Reading an antibody interface on YybR

An aspartate near the end of a helix sits at the centre of this site, where several loops of an antibody's heavy chain converge. The target is YybR, a putative HTH-type transcriptional regulator from Rhodobacterales, and the binder is an Fv. Every structure and outcome here is computed, with no affinity measurement behind it.

Target sequence: MVKDTNLEGELKEDKDNPCPVRQVLSRATGKWHILIMLVLMDGPQRFNALRRSIGDVTQRVLTENLRSLERDGYLTRDVNPGPPVAVSYALTPLGEELARELRSLAGWAKRNLPSVEAAREAFDGRG

Starting Fv: VH: QVQLQQSGPELVKPGASVKISCKASGYTFPIKSVSWVKQRPGEGPEWIGRIYLFDGYTSSTGKFKDKATLTADKSSNTAYIHLSSLTSEDSAVYFCARQLGLIGIAYWGQGTTLTVSS VL: DIQMTQSPASLSASVGEAVTITCRLSENISYLVAWYQQKQGKSPQLLVYRASYLEEGVPSRFSGSGSGTQFSLKINSLQPEDFGTYYCQHNYLFSVTFGGGTKLEIK

Predicted complex (target, then binder):
């Protein structure tokens, strides 16, 4: 049976202390990461199509986030030679799995926003 | 170029069911989602819902929840809408369309005319 | 649920005139408003996305604007090919809503 799953009792050598929740979720739940992945659920997109869809993102910020997502294995950058050269971004199978989880979370947020707003108003005393 | 080819017109009796198909072609086009839209003569479009081909997940309006069922066959690159318990209010043109993320709907099928007549 | 109210329902104008079509959302939730043109017997075609950006190939006489709950499509210097029906559309996460439409007739 796995012995490395008990992070409380087994500190590892080489100072590797990975927390899957922290290592995966903190990266995947960044504002731009979520939006990029949700947009790519509809199919591959070129850079400018992503920028149009997301809005309010600079070219530099979008480039950095796409590289980060590619590095983590959630999307590929596909170059199609020809006149003109076409570059598109598509979710990998791993990226599709993560996007399904993010879609479910986004759905929860949409359904429960009224309850969250009501709780905020009650806390703030203005409701 | 992406083409969405829908099945032909349907004439059915009240109470029946119908299944309309939408096949994507263009050979290099990777369709990942398909939206369905209803439009009665002289009226605006009504968005029915969307299906994601890679996992079959659907999102639809409450109005159509008991009326329309969206399915897809990823291997044939085909989406379907199944309409049940048909009444004259279901007579309309039904479009399939490709959603482009948060931009909107840019590619539309030719439409399928459904006529429900006794 | 987000409701969209589009006005006017119909509009007549001459070639060369400017017209404005308005769409009101029931809630202030995003700028994800699109505008479509539909010719009789055809599917709708995208003109404007995210309230103010023109789709590729759309003539510059079309413009979109708005924020909050009120959005507009303006057509400057109407041309004979501009007749048809215009729809606004709102995209909020996984749901889509269309306006009721504006029929534009050119004299």
């Amino acid at each position: 049976m796995v012995k490395d799953t008990n992070l409380e009792g087994e500190l590892k050598e080489d100072k590797d202390n990975p927390c899957p929740v922290r290592q995966v979720l903190s990266r995947a739940t960044g504002k731009w990461h979520i939006l990029i992945m949700l947009v790519l659920m509809d199919g591959p997109q070129r850079f400018n199509a992503l920028r149009r869809s997301i809005g309010d993102v600079t070219q530099r910020v979008l480039t950095e986030n796409l590289r980060s997502l590619e590095r983590d294995g959630y999307l590929t950058r596909d170059v199609n030679p020809g006149p003109p050269v076409a570059v598109s971004y598509a979710l990998t199978p791993l990226g599709e799995e993560l996007a399904r989880e993010l879609r479910s979370l986004a759905g929860w947020a949409k359904r429960n926003l009224p309850s969250v707003e009501a709780a905020r108003e009650a806390f703030d005393g203005r409701g | 170029q992406v083409q969405l080819q829908q099945s032909g017109p349907e004439l059915v009796k009240p109470g029946a069911s119908v299944k309309i198909s939408c096949k994507a072609s263009g050979y290099t086009f990777p369709i990942k989602s398909v939206s369905w839209v209803k439009q009665r003569p002289g009226e605006g479009p009504e968005w029915i819902g969307r299906i994601y081909l890679f996992d079959g997940y659907t999102s639809s309006t409450g109005k159509f929840k008991d009326k329309a069922t969206l399915t897809a066959d990823k291997s044939s690159n085909t989406a379907y809408i199944h309409l049940s318990s048909l009444t004259s209010e279901d007579s309309a043109v039904y479009f399939c369309a490709r959603q482009l993320g948060l931009i909107g709907i840019a590619y539309w099928g030719q439409g399928t005319t459904l006529t429900v007549s006794s | 649920d987000i409701q969209m109210t589009q006005s006017p329902a119909s509009l007549s104008a001459s070639v060369g005139e400017a017209v404005t079509i308005t769409c009101r959302l029931s809630e202030n939730i995003s700028y994800l408003v699109a505008w479509y043109q539909q010719k009789q017997g055809k599917s709708p075609q995208l003109l404007v996305y995210r309230a103010s950006y023109l789709e590729e190939g759309v003539p510059s006489r079309f413009s979109g604007s708005g924020s909050g709950t009120q959005f507009s499509l303006k057509i400057n210097s109407l041309q004979p090919e501009d007749f048809g029906t215009y729809y606004c559309q709102h995209n909020y996460l996984f749901s889509v809503t269309f306006g009721g439409g504006t029929k534009l007739e050119i004299k």

Numbering is sequential along each chain, not by an antibody scheme. Binder residues are marked VH or VL; unmarked residues belong to the target. The aspartate is Asp42, initially held by VH Lys32, Ser33, Arg50 and Gly101. Each variant is built on, and compared with, the best design so far, the incumbent.

1. What does VH p.Phe54Leu do in CDR-H2? Prediction: computed binding goes down sharply. VH Phe54 lies against Met41 and Glu96, and the variant has no reliable pose. Leucine may fill that space less well than a flat ring.

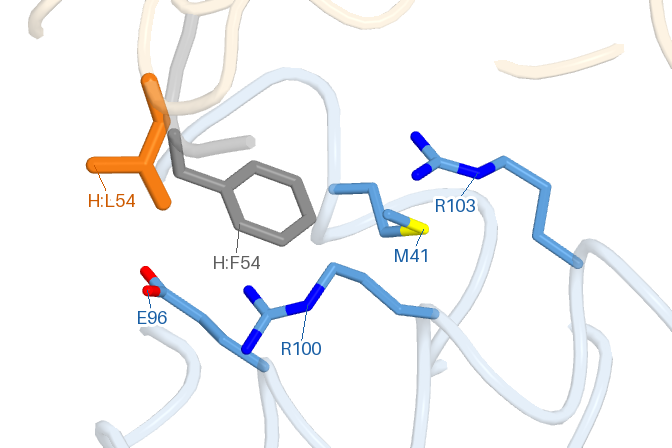
VH p.Phe54Leu near Met41, Glu96, Arg100 and Arg103, with the old side chain gray, the new one orange and target residues blue. In every panel, a dashed line is a polar contact in that particular model; some don't hold up in repeat predictions, and the text doesn't count them.

2. How do VH p.Leu100Glu and VL p.Leu93Phe fare together? Prediction: the predicted effect is positive. VL Leu93 rests on Lys110, whereas VL Phe93 reaches the hydrophobic Leu35, Leu38 and Val39, although VL Ser95 loses its hydrogen bond to Lys110. VH position 100 only grazes the target either way. Covering nonpolar surface plausibly helps, but neither edit is isolated. Both enter the incumbent.

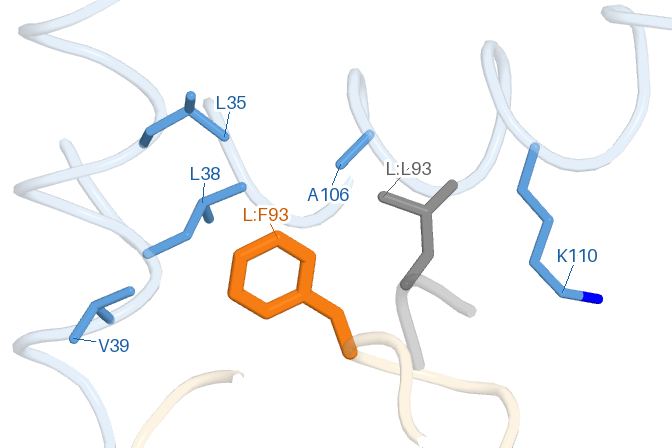
VL p.Leu93Phe with Leu35, Leu38, Val39, Ala106 and Lys110.

3. Does VL p.Ser30Gly matter in CDR-L1? Prediction: predicted affinity is essentially unchanged. Neither residue keeps steady contact with the target, and the incumbent stays.

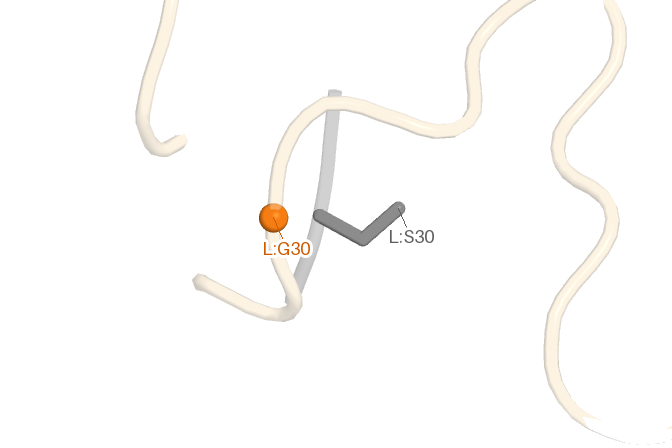
VL p.Ser30Gly, with no target residue close enough to draw.

4. What follows from VH p.Pro30Leu, p.Tyr57Asp, p.Gln99Arg and p.Leu102His? Prediction: predicted affinity falls steeply. In the incumbent, VH Pro30 meets Pro44, VH Tyr57 lies on Arg103, VH Gln99 brushes Asp42, and VH Leu102 both touches Ser53 and bonds to it through its backbone. With no dependable new pose, the blame cannot be apportioned.

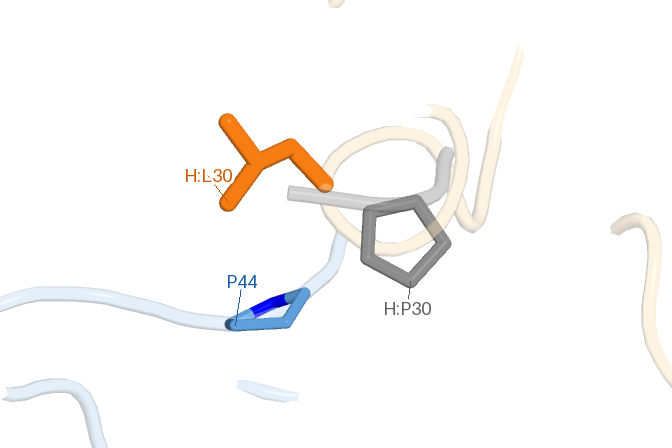
VH p.Pro30Leu beside Pro44.

5. And the isomer swap VH p.Leu102Ile, alone in CDR-H3? Prediction: the predicted effect is strongly negative. No credible pose emerges. Isoleucine branches next to the backbone, which might disturb the loop's hydrogen bond and fit against Ser53.

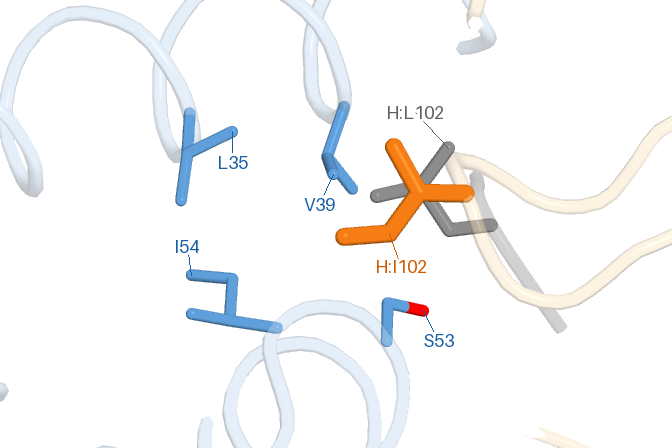
VH p.Leu102Ile with Leu35, Val39, Ser53 and Ile54.

6. What about VH p.Thr28Val in CDR-H1? Prediction: computed binding holds about level. A faint contact with Asn80 disappears, as does the hydrogen bond from VL Arg50 to the Arg52 backbone. The threonine hydroxyl seems dispensable at this rim, and the incumbent stays.

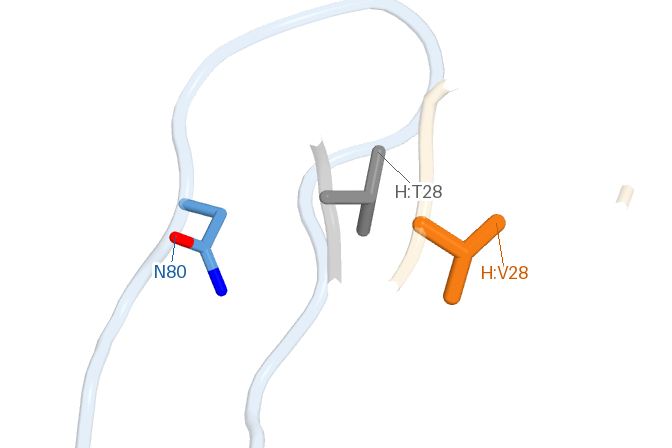
VH p.Thr28Val near Asn80.

7. What happens with VH p.Lys32Asn? Prediction: the predicted effect is neutral. The lysine's salt bridge to Glu96 gives way to hydrogen bonds with the backbones of Met41 and Asp42. Packing against Asp42 and Gly43 persists, while VL Phe93 leaves Leu35. Gains and losses appear to cancel, so the edit is not kept.

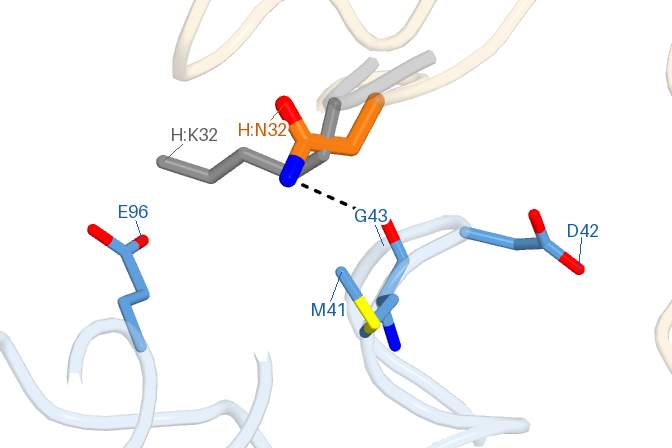
VH p.Lys32Asn with Met41, Asp42, Gly43 and Glu96.

8. Where do VH p.Phe54Val and VL p.Ser95Thr lead? Prediction: predicted affinity falls. VH Val54 loses Met41 and only skims Glu96, while VL position 95 brushes Lys110 as before. The lost packing is the likelier cause.

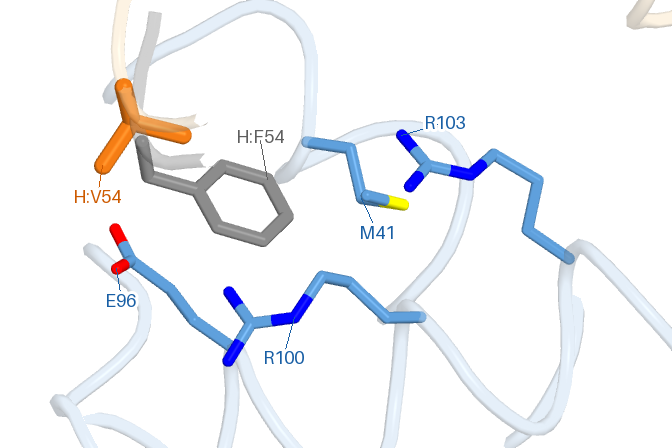
VH p.Phe54Val with Met41, Glu96, Arg100 and Arg103.

9. Suppose VH p.Phe54Val comes with VL p.Asn91His instead? Prediction: computed binding goes down, even though VL Arg50 gains a salt bridge to Asp56. Neither residue at VL position 91 makes lasting contact, and VH Val54 again misses Met41. The shared valine is the natural suspect.

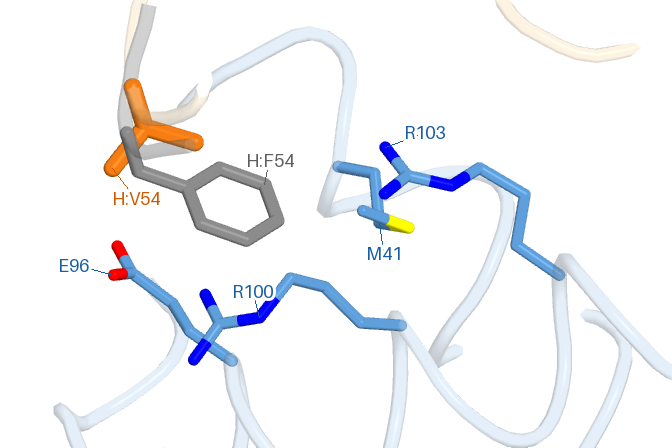
VH p.Phe54Val, in this pairing, near Met41, Glu96, Arg100 and Arg103.

10. What of VH p.Asp55Glu, p.Tyr57Asp and p.Arg98Asn with VL p.Phe93Val? Prediction: a large negative effect is predicted, with no trustworthy pose. The edits alter VH Asp55's salt bridges to Arg100 and Arg103, VH Tyr57's cover of Arg103, VH Arg98's hydrogen bond to the Pro44 backbone, and VL Phe93's hydrophobic packing. Any of these could be responsible.

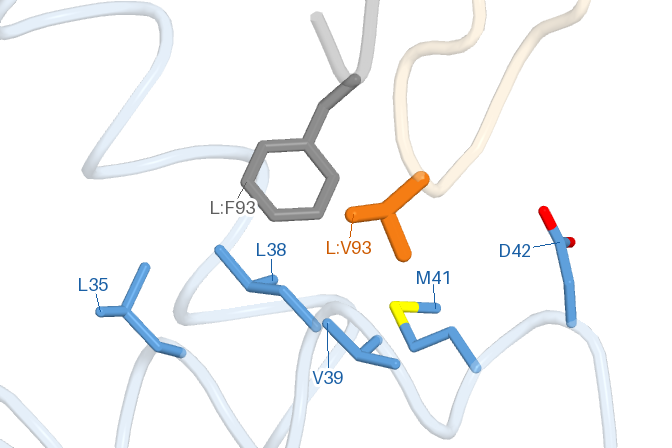
VL p.Phe93Val with Leu35, Leu38, Val39, Met41 and Asp42.

11. How does VH p.Arg98Ser combine with VL p.Phe93Asp? Prediction: predicted affinity falls a long way, and the pose is unresolved. Serine is probably too short to reach Pro44, and aspartate would bring charge to Leu35, Leu38 and Val39. The two costs cannot be separated.

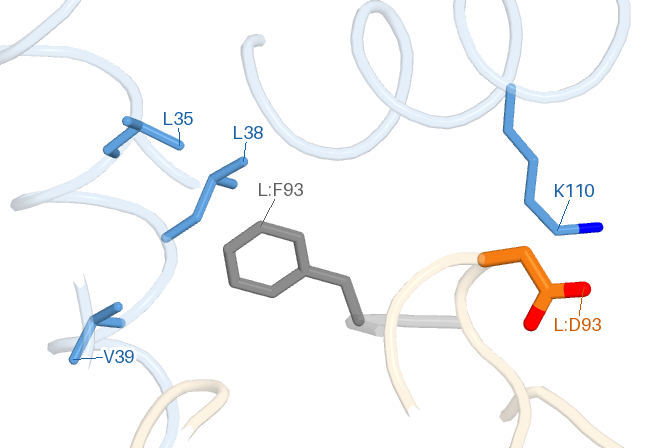
VL p.Phe93Asp, laid onto the earlier design's pose, with Leu35, Leu38, Val39 and Lys110.

12. What comes of VH p.Thr28Val, p.Arg50Lys and p.Arg98Gln with VL p.Arg50Leu? Prediction: computed binding goes far down, leaving no settled pose. VH Arg50 pairs with Asp42, VH Arg98 bonds to Pro44, and VL Arg50 bonds to the Arg52 backbone while resting on Gly55. Since VH Val28 is neutral alone, suspicion falls on replacing the arginines.

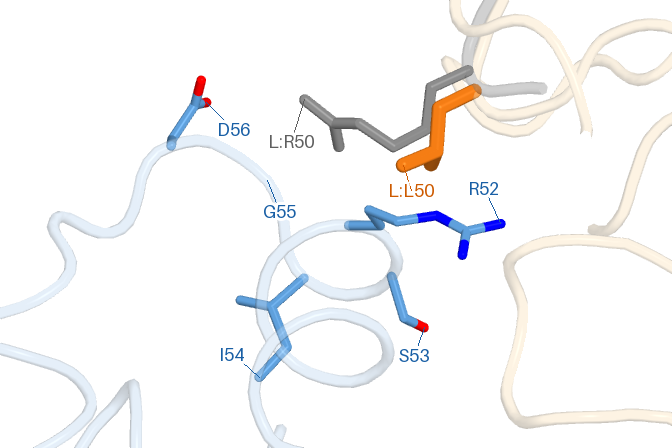
VL p.Arg50Leu, laid onto the earlier design's pose, with Arg52, Ser53, Ile54, Gly55 and Asp56.

13. And VH p.Ser33Asn, p.Asp55Ser and p.Glu100Leu with VL p.Phe93Met? Prediction: the predicted effect is heavily negative. VH Ser33's hydrogen bond to Asp42, VH Asp55's salt bridges and VL Phe93's packing are all at stake, while VH position 100 reverts. Lacking a reliable pose, we cannot single out a cause.

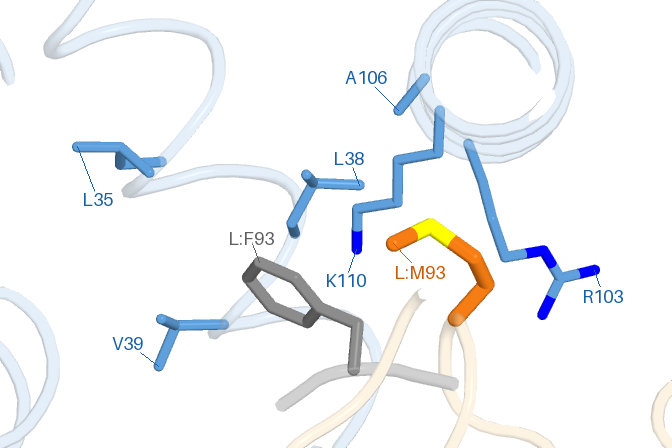
VL p.Phe93Met with Leu35, Leu38, Val39, Arg103, Ala106 and Lys110.

14. What does VL p.Tyr92Asp do in CDR-L3? Prediction: predicted affinity rises. The incumbent's tyrosine has no steady partner, but aspartate forms a salt bridge with Lys110, and VL Ser95 regains its hydrogen bond there. VL Arg50 shifts its backbone partner from Arg52 to Ser53. These gains apparently outweigh VH Arg50 losing Asp42 and VH Tyr52 losing Arg103. This variant becomes the incumbent.

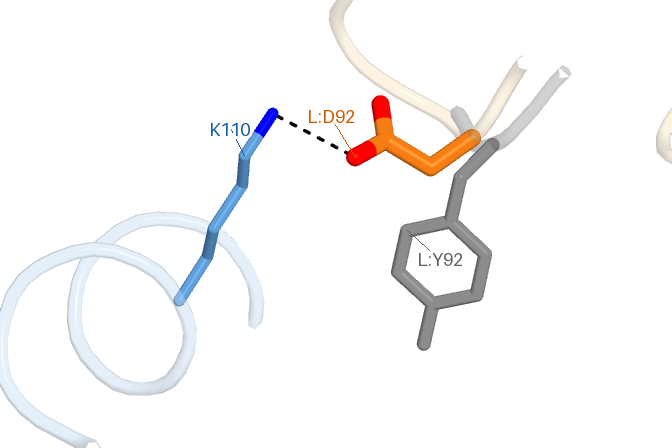
VL p.Tyr92Asp beside Lys110.

15. How do VH p.Phe29Ser and VL p.Val33Leu, p.Asp92Tyr and p.Ser95Thr fare? Prediction: computed binding goes down. VH Ser29 keeps Pro44 but loses Ser88, VL Leu33 stays off the target, and VL Thr95 still bonds to Lys110. VL Tyr92 touches Lys110 without a salt bridge, and VL Phe93 leaves Leu35 and Val39, though VH Leu102 gains Val39. Several losses may contribute.

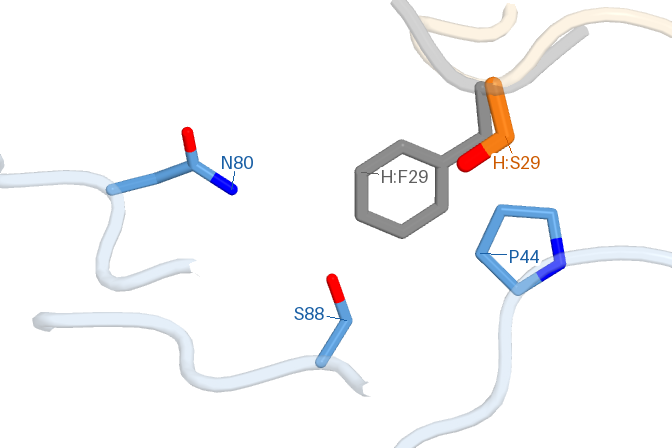
VH p.Phe29Ser with Pro44, Asn80 and Ser88.

16. What about VH p.Phe29Leu and p.Phe54Asn with VL p.Arg50Tyr and p.Asp92Tyr? Prediction: the predicted effect is positive, and all four are kept. VL Tyr50 hydrogen-bonds to the backbones of Arg52, Ser53 and Gly55, where arginine bonded only to Ser53. VL Tyr92 trades Lys110 for Leu35. VH Leu29 and Asn54 lose steady contact and VH Arg98 releases Pro44, but VH Arg50 regains Asp42, VH Tyr52 regains Arg103, and VH Leu102 bonds backbone to backbone with Ser53. A shifted fit may make VH Phe54 dispensable, though no single edit can claim the gain.

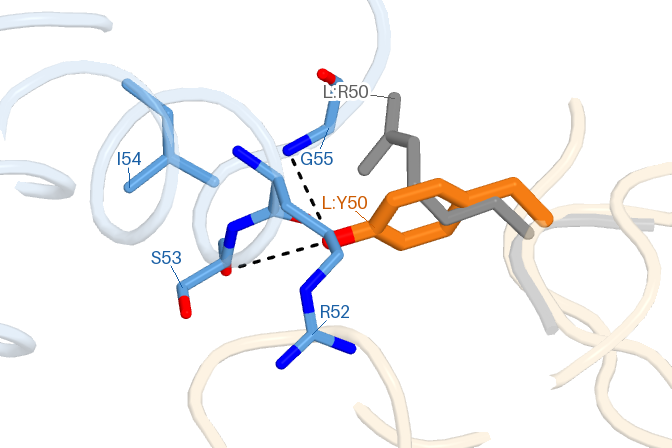
VL p.Arg50Tyr with Arg52, Ser53, Ile54 and Gly55, the old binder laid onto the new pose.

Variant 16 is the best overall, with a confidently modelled interface and predicted affinity far above the start. It differs from the starting Fv by VH Leu29, Asn54 and Glu100, and VL Tyr50 and Phe93.

Final Fv: VH: QVQLQQSGPELVKPGASVKISCKASGYTLPIKSVSWVKQRPGEGPEWIGRIYLNDGYTSSTGKFKDKATLTADKSSNTAYIHLSSLTSEDSAVYFCARQEGLIGIAYWGQGTTLTVSS VL: DIQMTQSPASLSASVGEAVTITCRLSENISYLVAWYQQKQGKSPQLLVYYASYLEEGVPSRFSGSGSGTQFSLKINSLQPEDFGTYYCQHNYFFSVTFGGGTKLEIK

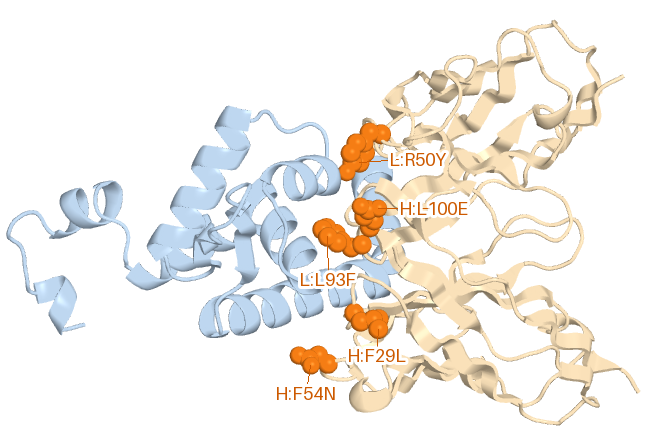
The final complex, target pale blue and binder pale orange, with side chains that differ from the start as orange spheres.

What does this target want? The predictions favor a hydroxyl and a positive charge at Asp42 (VH Ser33 and Arg50), and a carboxylate with aromatic rings at Arg103 (VH Asp55, Tyr52 and Tyr57, and VL Phe94). They favor large nonpolar surfaces over Leu35 and Leu38 (VL Tyr92 and Phe93), and hydrogen bonds to the backbone from Arg52 to Gly55 (VL Tyr50 and VH Leu102). Acidic partners suit Arg52 and Lys110, finally supplied by VH Glu100 and VL Asp1.

They disfavor isoleucine at VH position 102, and leucine or valine replacing VH Phe54 where it covers Met41. Every variant that replaces VL Phe93 or VH Arg98 also loses heavily in predicted affinity, although always alongside other edits.